The binder covers a surface of Clostridium kluyveri ribosome-binding factor A made up of a helix near the end of the chain, the tail beyond it, and neighbouring strands and loops. All structures and binding effects here are computed predictions, and none was measured in an experiment.

Target sequence: MTNYRSGRINEEMKREISNIIRNDMKDPRLSAMVSVTKVDVTKDQKYAKVFVSIYGEDKSKDDTFQVLKSSESFIRREVGHRVKLRNTPEIIIEMDNTIEYGMHINELLHKIKENEKHDNE

Starting design, a three-helix minibinder of 75 residues: SEADAILDALVDELVAEALKIFGDIEDVIYFLEWLLRKKQKKLKKVKSPKRKRRIRQIIKRTKVNLRILRAERDQ

Predicted starting complex, target first:
Amino acid sequence: MTNYRSGRINEEMKREISNIIRNDMKDPRLSAMVSVTKVDVTKDQKYAKVFVSIYGEDKSKDDTFQVLKSSESFIRREVGHRVKLRNTPEIIIEMDNTIEYGMHINELLHKIKENEKHDNE
Amino acid sequence: SEADAILDALVDELVAEALKIFGDIEDVIYFLEWLLRKKQKKLKKVKSPKRKRRIRQIIKRTKVNLRILRAERDQ
Repeated sequence: MTNYRSGRINEEMKREISNIIRNDMKDPRLSAMVSVTKVDVTKDQKYAKVFVSIYGEDKSKDDTFQVLKSSESFIRREVGHRVKLRNTPEIIIEMDNTIEYGMHINELLHKIKENEKHDNE
Repeated sequence: SEADAILDALVDELVAEALKIFGDIEDVIYFLEWLLRKKQKKLKKVKSPKRKRRIRQIIKRTKVNLRILRAERDQ
């Protein structure tokens, strides 16, 4: 109960930041699948920590993370238009290091790709 | 064919895992739409007829799962 309003802001930010990344970032290097897993807005609303999981090939994941980091100011500007806060927080993109969740998705993507390329068929 | 059955099983397993991890059906739909676009783009570049057929199978199964998920979302 103590963080009821903070939880609501965090979820609204998560939805809007997900939308921005999916629909408003047109950089061709943003080629991996990005999932925004969590947003933590500080109580003073100066910072929003945006945790992401990224799926795809290693090079595409690295390129995608670099694009996200270089786009923090763009994302902040778009958030300012979409979420009503007293101050638009600075956006800090961080990798979600919940290893258990990301590894199996990437393993299955790899298996699909390897079976696509099946040499013995 | 056996190769098609393996690909279908892998795609279905990917969807099941995405449903567990993402927790939101809209996120899973977006993920599958991304996969679909990726494979459709790849299909245009690949020359091997066997590889093209396998990519088409992945696309087909992804579309089957998308239809199911979109129907579930709309309930």

Mutated residues belong to the binder, and their contact partners to the target. Each trial is compared with the working design, the best so far.

What follows from changing aspartate 27 to glutamate, leucine 35 to phenylalanine and arginine 54 to asparagine? Asp27 forms a salt bridge with Arg22, Leu35 grazes Leu109, and Arg54 hydrogen-bonds to the backbone of Glu116 and His118.

Prediction: Modelled affinity is higher, and this becomes the working design. Glu27 trades the salt bridge for a hydrogen bond to Ser35, Phe35 rests against Leu109 and Ile112, and Asn54 keeps both backbone bonds while adding a bond to Asn120. Fuller hydrophobic packing and the new hydrogen bonds may both help.

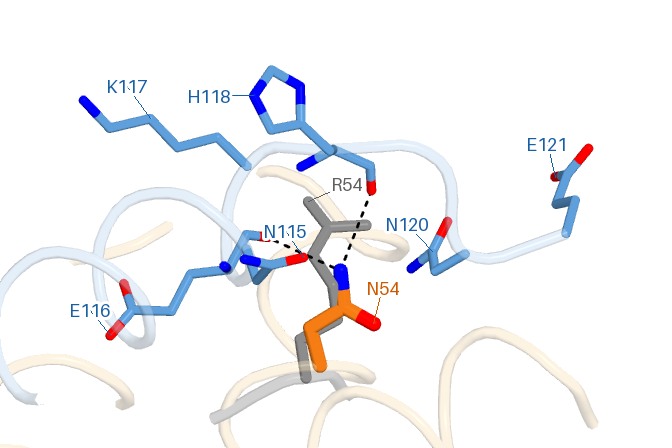
Arginine 54 (gray) to asparagine (orange), with target residues including Glu116, His118 and Asn120 (blue). The close-ups each come from a single predicted structure, whose polar contacts are dashed; the description keeps to bonds found in a majority of the models.

What about glutamate 2 to arginine, leucine 19 to arginine, phenylalanine 31 to leucine and lysine 50 to threonine? The first two lack steady contacts, Phe31 touches Met33 and Ile105, and Lys50 pairs with Glu121.

Prediction: All four are kept, as predicted affinity is higher. Arg2 reaches Asn120, Leu31 touches only Met33, and Thr50 meets Asp119. These contacts do not clearly explain the gain.

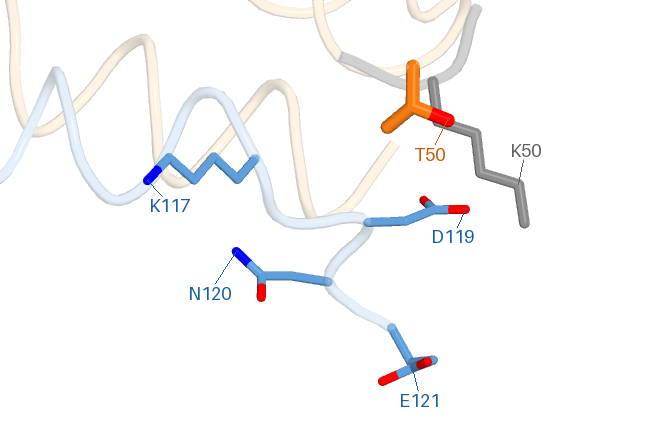
Lysine 50 to threonine, beside target Asp119 and Glu121.

How do isoleucine 21 to valine and isoleucine 68 to alanine fare? Ile21 lies against Tyr101 and Ile105, while Ile68 has no steady partner.

Prediction: Computed affinity is higher, and both carry forward. Neither position changes partners, so the reason is unclear.

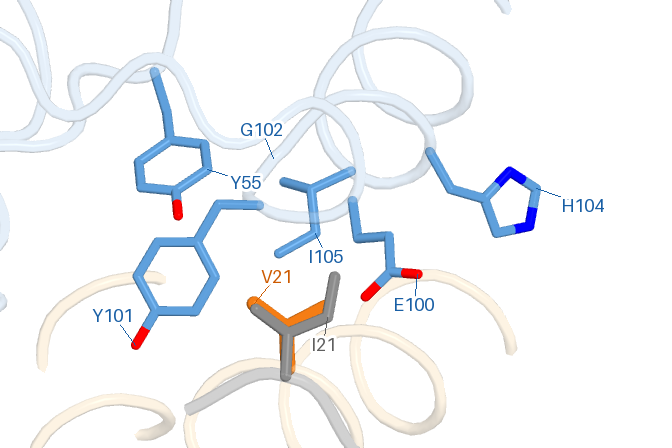
Isoleucine 21 to valine, near target Tyr101 and Ile105.

What comes of alanine 3 to glutamate, glutamate 27 to aspartate, tyrosine 30 to methionine and threonine 50 to lysine? Ala3 shares a backbone hydrogen bond with Asn120, Glu27 now engages both Arg22 and Ser35, Tyr30 covers Arg22 and Met33, and Thr50 touches Asp119.

Prediction: Expected affinity is much lower, so the working design stays. Glu3 loses the backbone bond and the shorter Asp27 loses both polar links, while Met30 and Lys50 keep the old partners. The lost bonds or the missing aromatic ring could be responsible.

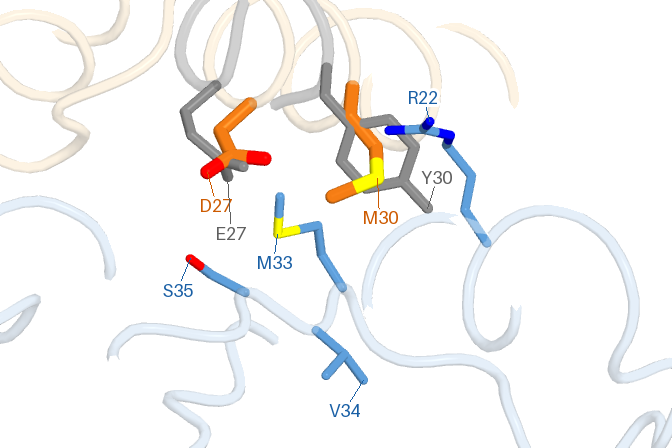
Tyrosine 30 to methionine and glutamate 27 to aspartate, with target Arg22, Met33 and Ser35.

What if tyrosine 30 to methionine comes with arginine 2 to glutamate, lysine 42 to arginine and asparagine 54 to arginine? Arg2 now only brushes the tail, Lys42 pairs with Glu116, and Asn54 holds the target's backbone.

Prediction: The set is dropped, with far lower predicted affinity. Arg42 retains its salt bridge and Arg54 gains one to Asp119, but binder Arg51 loses its bridge to Glu116. Met30 features in both large losses, hinting that the ring matters.

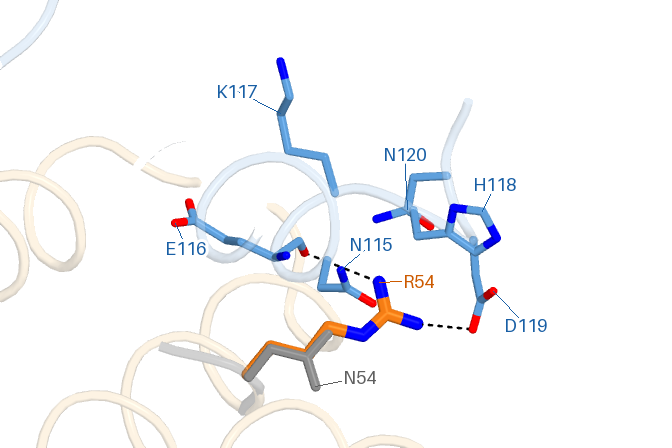
Asparagine 54 to arginine, near target Glu116 and Asp119.

What happens with leucine 14 to phenylalanine, glutamate 17 to arginine, phenylalanine 22 to leucine and isoleucine 58 to phenylalanine? Together, the old residues line the target helix from His104 to Ile112, and Phe22 also meets Tyr55.

Prediction: Modelled affinity is much lower, and none is kept. The binder sits differently, with Arg17 on Ile99, Leu22 on Thr37 and Phe58 on Met103. The bulkier side chains may not fit the original arrangement.

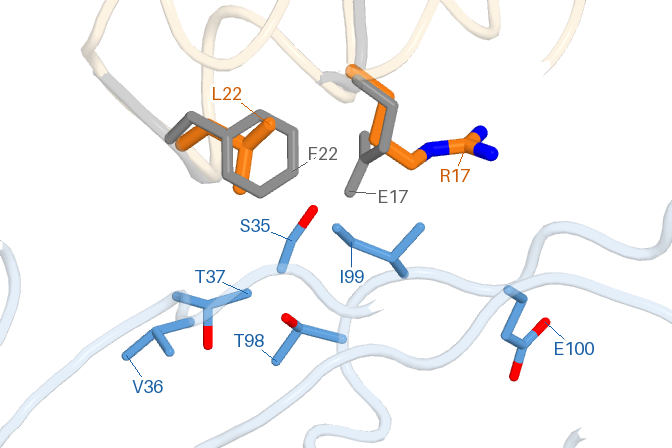
Phenylalanine 22 to leucine and glutamate 17 to arginine, near target Thr37 and Ile99, with the old binder laid onto the new pose.

Where do arginine 2 to glutamate, phenylalanine 22 to methionine and glutamine 57 to arginine lead? Arg2 skims the tail, Phe22 spans Tyr55 and Ile105, and Gln57 has no steady partner.

Prediction: The working design stands, because predicted affinity is lower. Glu2 and Arg57 make no lasting contact, and Met22 keeps Tyr55 but loses Ile105. A flexible chain may fill this space less well than a ring.

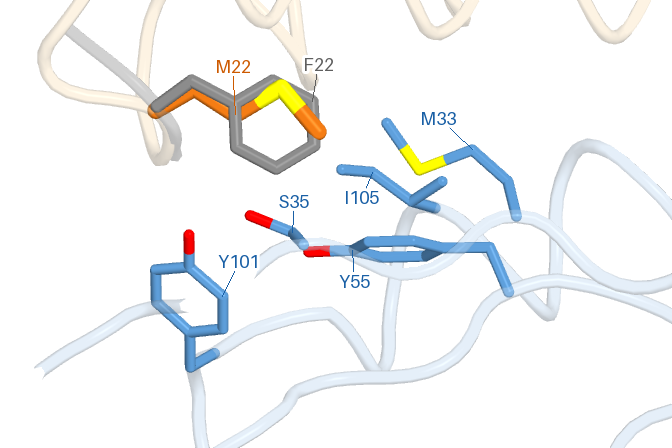
Phenylalanine 22 to methionine, with target Tyr55 and Ile105.

How about alanine 3 to tyrosine and arginine 51 to histidine? Ala3 bonds to Asn120, while Arg51 pairs with Glu116 and touches Lys117.

Prediction: Computed affinity is about the same, and neither is adopted. Tyr3 hydrogen-bonds to Asn115 and His51 to Glu116, perhaps offsetting the lost backbone bond and salt bridge.

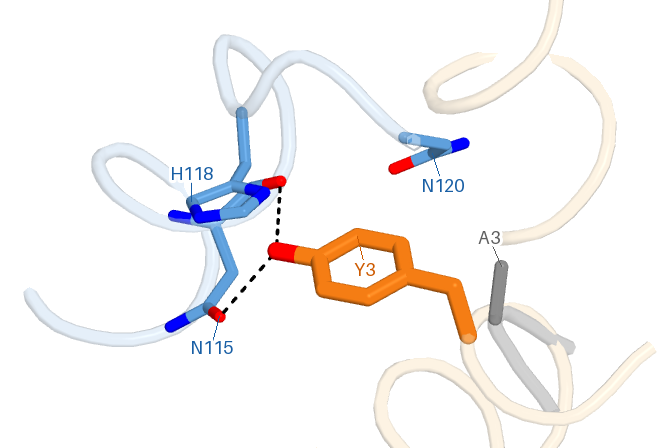
Alanine 3 to tyrosine, beside target Asn115, His118 and Asn120.

What do leucine 31 to serine, phenylalanine 35 to tryptophan and lysine 42 to arginine do? Along the second helix, Leu31 touches Met33, Phe35 covers Leu109 and Ile112, and Lys42 pairs with Glu116.

Prediction: They give lower predicted affinity and are discarded. Ser31 bonds to Arg22 and the Val34 backbone, Trp35 adds Met33, and Arg42 keeps its bridge. However, binder Glu27 and Trp34 lose hydrogen bonds to Ser35 and Ser31, suggesting that the helix is seated less well.

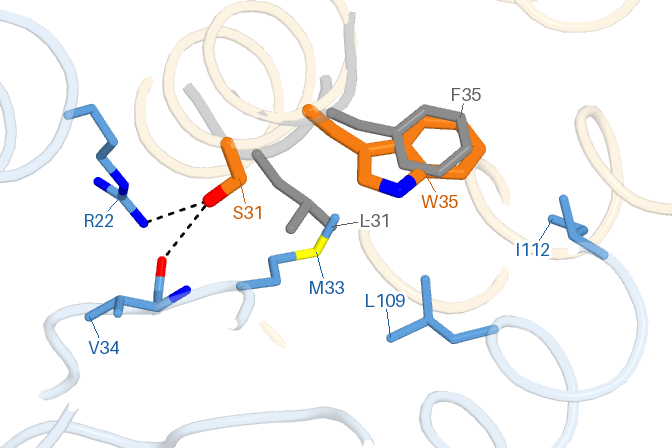
Phenylalanine 35 to tryptophan and leucine 31 to serine, near target Arg22, Met33 and Leu109, with the old binder laid onto the new pose.

What results from phenylalanine 22 to methionine, leucine 31 to phenylalanine and lysine 42 to serine? Phe22 spans Tyr55 and Ile105, Leu31 meets Met33, and Lys42 engages Glu116.

Prediction: Expected affinity is lower, so none carries forward. Phe31 reaches Tyr55 and Ile105, but Met22 again loses Ile105, and both Ser42 and binder Glu27 are left without salt bridges. These losses probably outweigh the added packing.

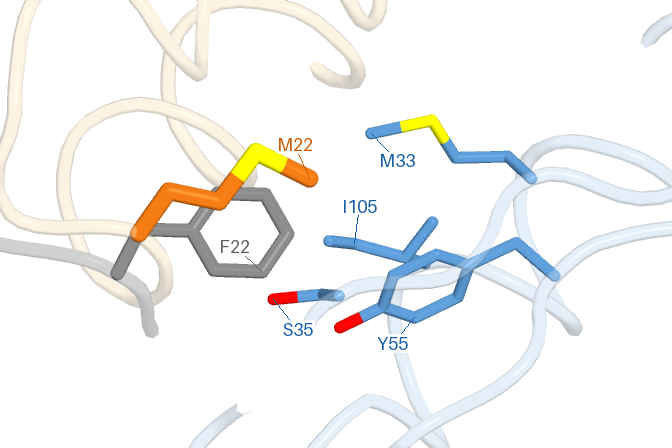
Phenylalanine 22 to methionine, among target Met33, Tyr55 and Ile105.

What is the effect of threonine 50 to arginine and arginine 51 to lysine? On the third helix, Thr50 touches Asp119, and Arg51 meets Glu116 and Lys117.

Prediction: With modelled affinity essentially unchanged, the working design remains. Arg50 makes only glancing contacts, and Lys51 touches Glu116 without a salt bridge, so that bridge may be dispensable.

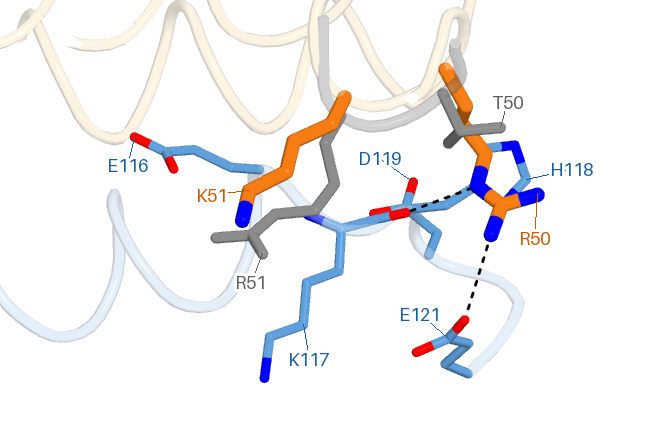
Threonine 50 to arginine and arginine 51 to lysine, near target Glu116 and Lys117.

How does the design respond to leucine 14 to alanine and lysine 38 to histidine? Leu14 nestles against Leu109 and Ile112, while Lys38 grazes Glu57.

Prediction: Far lower computed affinity rules out the pair. His38 still grazes Glu57, but Ala14 loses both partners and touches only Leu108. Its small methyl group probably leaves a hydrophobic gap.

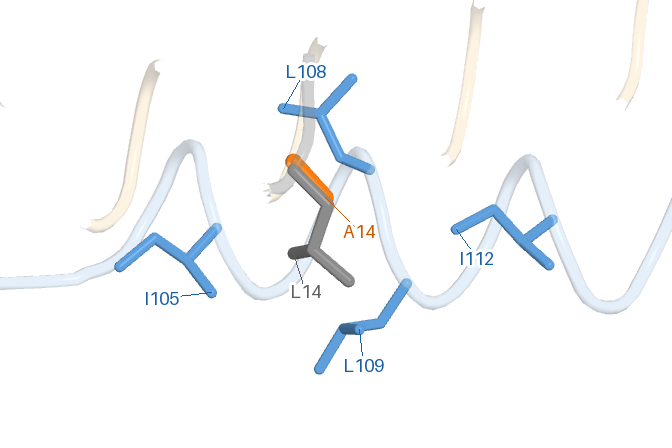
Leucine 14 to alanine, facing target Leu108, Leu109 and Ile112.

What about arginine 2 to glutamate and asparagine 54 to arginine by themselves? Arg2 brushes the tail, and Asn54 bonds to the backbone of Glu116 and His118.

Prediction: Expected affinity is similar, and neither is retained. Glu2 has no steady partner, while Arg54 touches the same residues without those bonds. This points to Met30 or Arg42, alone or in combination with these mutations, as the source of the fifth trial's loss.

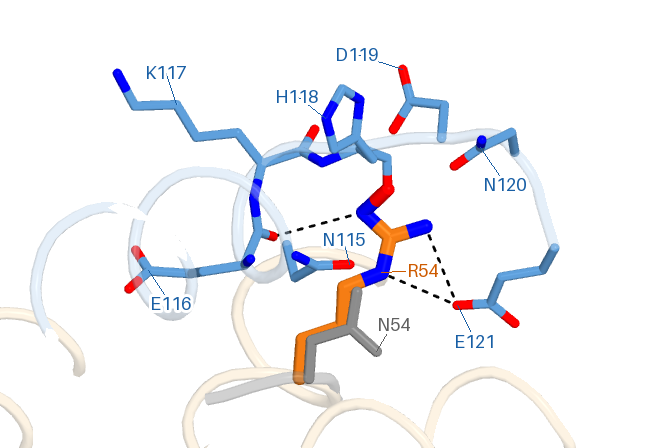
Asparagine 54 to arginine, beside target Glu116 and His118.

What follows from tyrosine 30 to glutamine, leucine 31 to aspartate and asparagine 54 to serine? Tyr30 and Leu31 both lie on Met33, and Asn54 holds the target's backbone.

Prediction: The mutations are rejected, with much lower modelled affinity. Gln30 and Asp31 form polar links to Arg22, but Gln30 leaves Met33, and Ser54 and binder Trp34 lose their backbone bonds. Polar groups probably suit the greasy Met33 surface poorly.

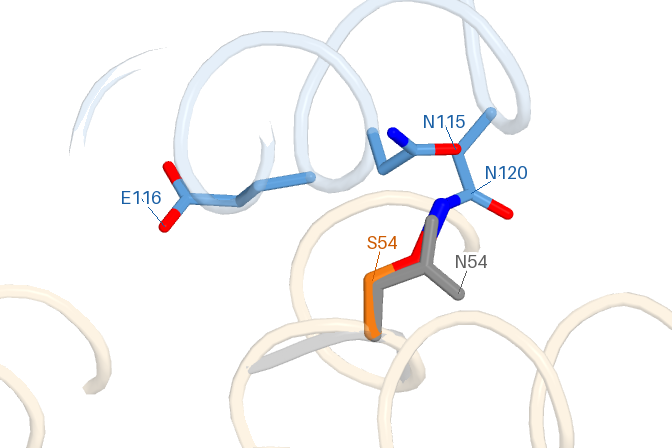
Asparagine 54 to serine, near target Asn115, Glu116 and Asn120, with the old binder laid onto the new pose.

How do alanine 3 to glycine and phenylalanine 22 to tyrosine fare? Ala3 rests on Asn120, and Phe22 on Tyr55 and Ile105.

Prediction: Computed affinity is far lower, and both are dropped. Gly3 keeps only its backbone bond, while Tyr22 exchanges Ile105 for Ser35. The hydroxyl may displace the ring, or glycine may loosen the first helix.

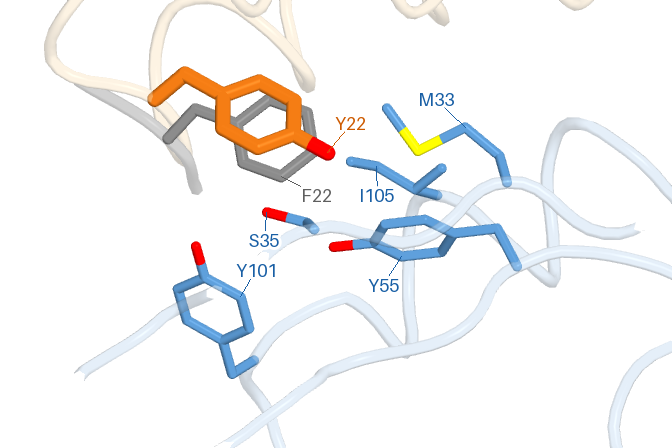
Phenylalanine 22 to tyrosine, with target Ser35, Tyr55 and Ile105.

What comes of glutamate 13 to histidine and glutamate 17 to aspartate? Both glutamates touch Leu108, and Glu17 also reaches His104 and Ile105.

Prediction: Modelled affinity holds about level, leaving the working design in place. Both new residues touch only Leu108, suggesting that the longer reach of Glu17 adds little.

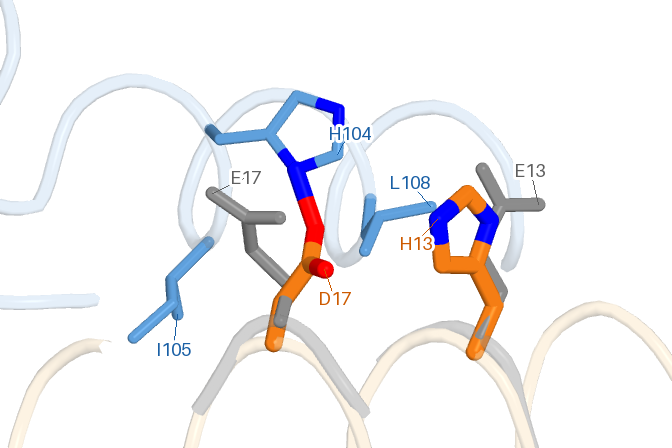
Glutamate 17 to aspartate and glutamate 13 to histidine, along target His104, Ile105 and Leu108.

What if threonine 50 to lysine joins arginine 2 to glutamate and asparagine 54 to arginine? All three old residues meet the tail, Arg2 only lightly.

Prediction: There is little change in expected affinity, and none is kept. Glu2 and Lys50 lack steady partners, while Arg54 bonds to the backbone of Asn115, Glu116 and His118, possibly compensating for the salt bridge that binder Lys42 loses.

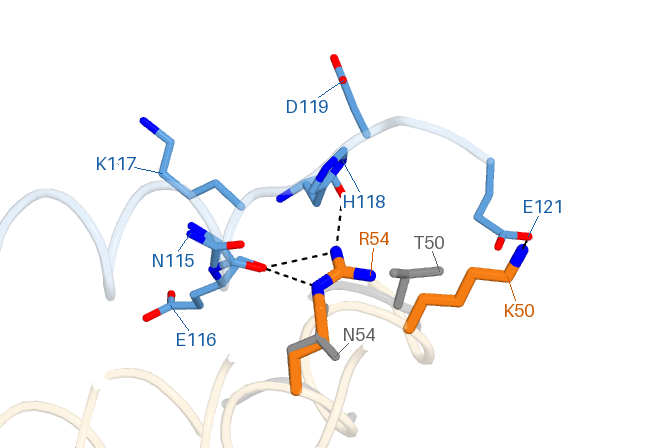
Asparagine 54 to arginine and threonine 50 to lysine, near target Asn115, Glu116 and His118.

The best design carries the mutations of the first three trials, with a confidently modelled interface and much higher predicted affinity than the start.

Its sequence: SRADAILDALVDELVAEARKVFGDIEEVIYLLEWFLRKKQKKLKKVKSPTRKRNIRQIIKRTKVNLRALRAERDQ

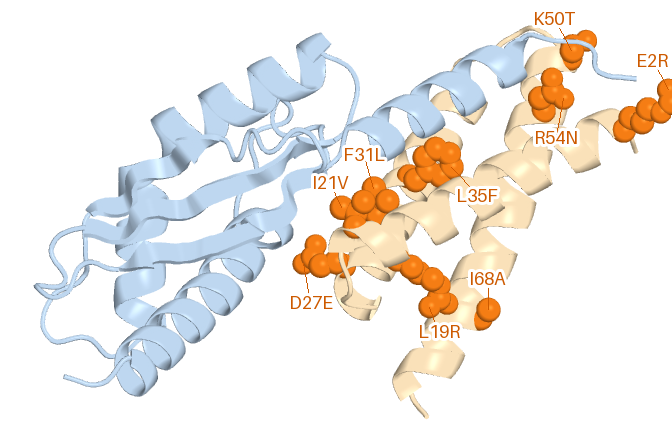
The final complex, with the target pale blue, the binder pale orange and side chains that differ from the start as orange spheres.

Against this target, the predictions favor a closely fitted hydrophobic centre. Binder Leu14, Phe35 and Ile58 cover the patch formed by target Leu109 and Ile112, binder Phe22 spans target Tyr55 and Ile105, and binder Tyr30, Leu31 and Trp34 surround target Met33. Around that centre, they favor a long acidic side chain at binder position 27 for target Arg22 and Ser35, and basic or hydrogen-bonding groups near target Glu116. Binder positions 2, 13, 50, 51 and 54 appear more tolerant.

Since mutations came in groups, individual cautions are inferences. The predictions argue against shrinking binder Leu14, replacing its Phe22 or Tyr30, making position 31 polar, or crowding the target helix with several larger side chains at once.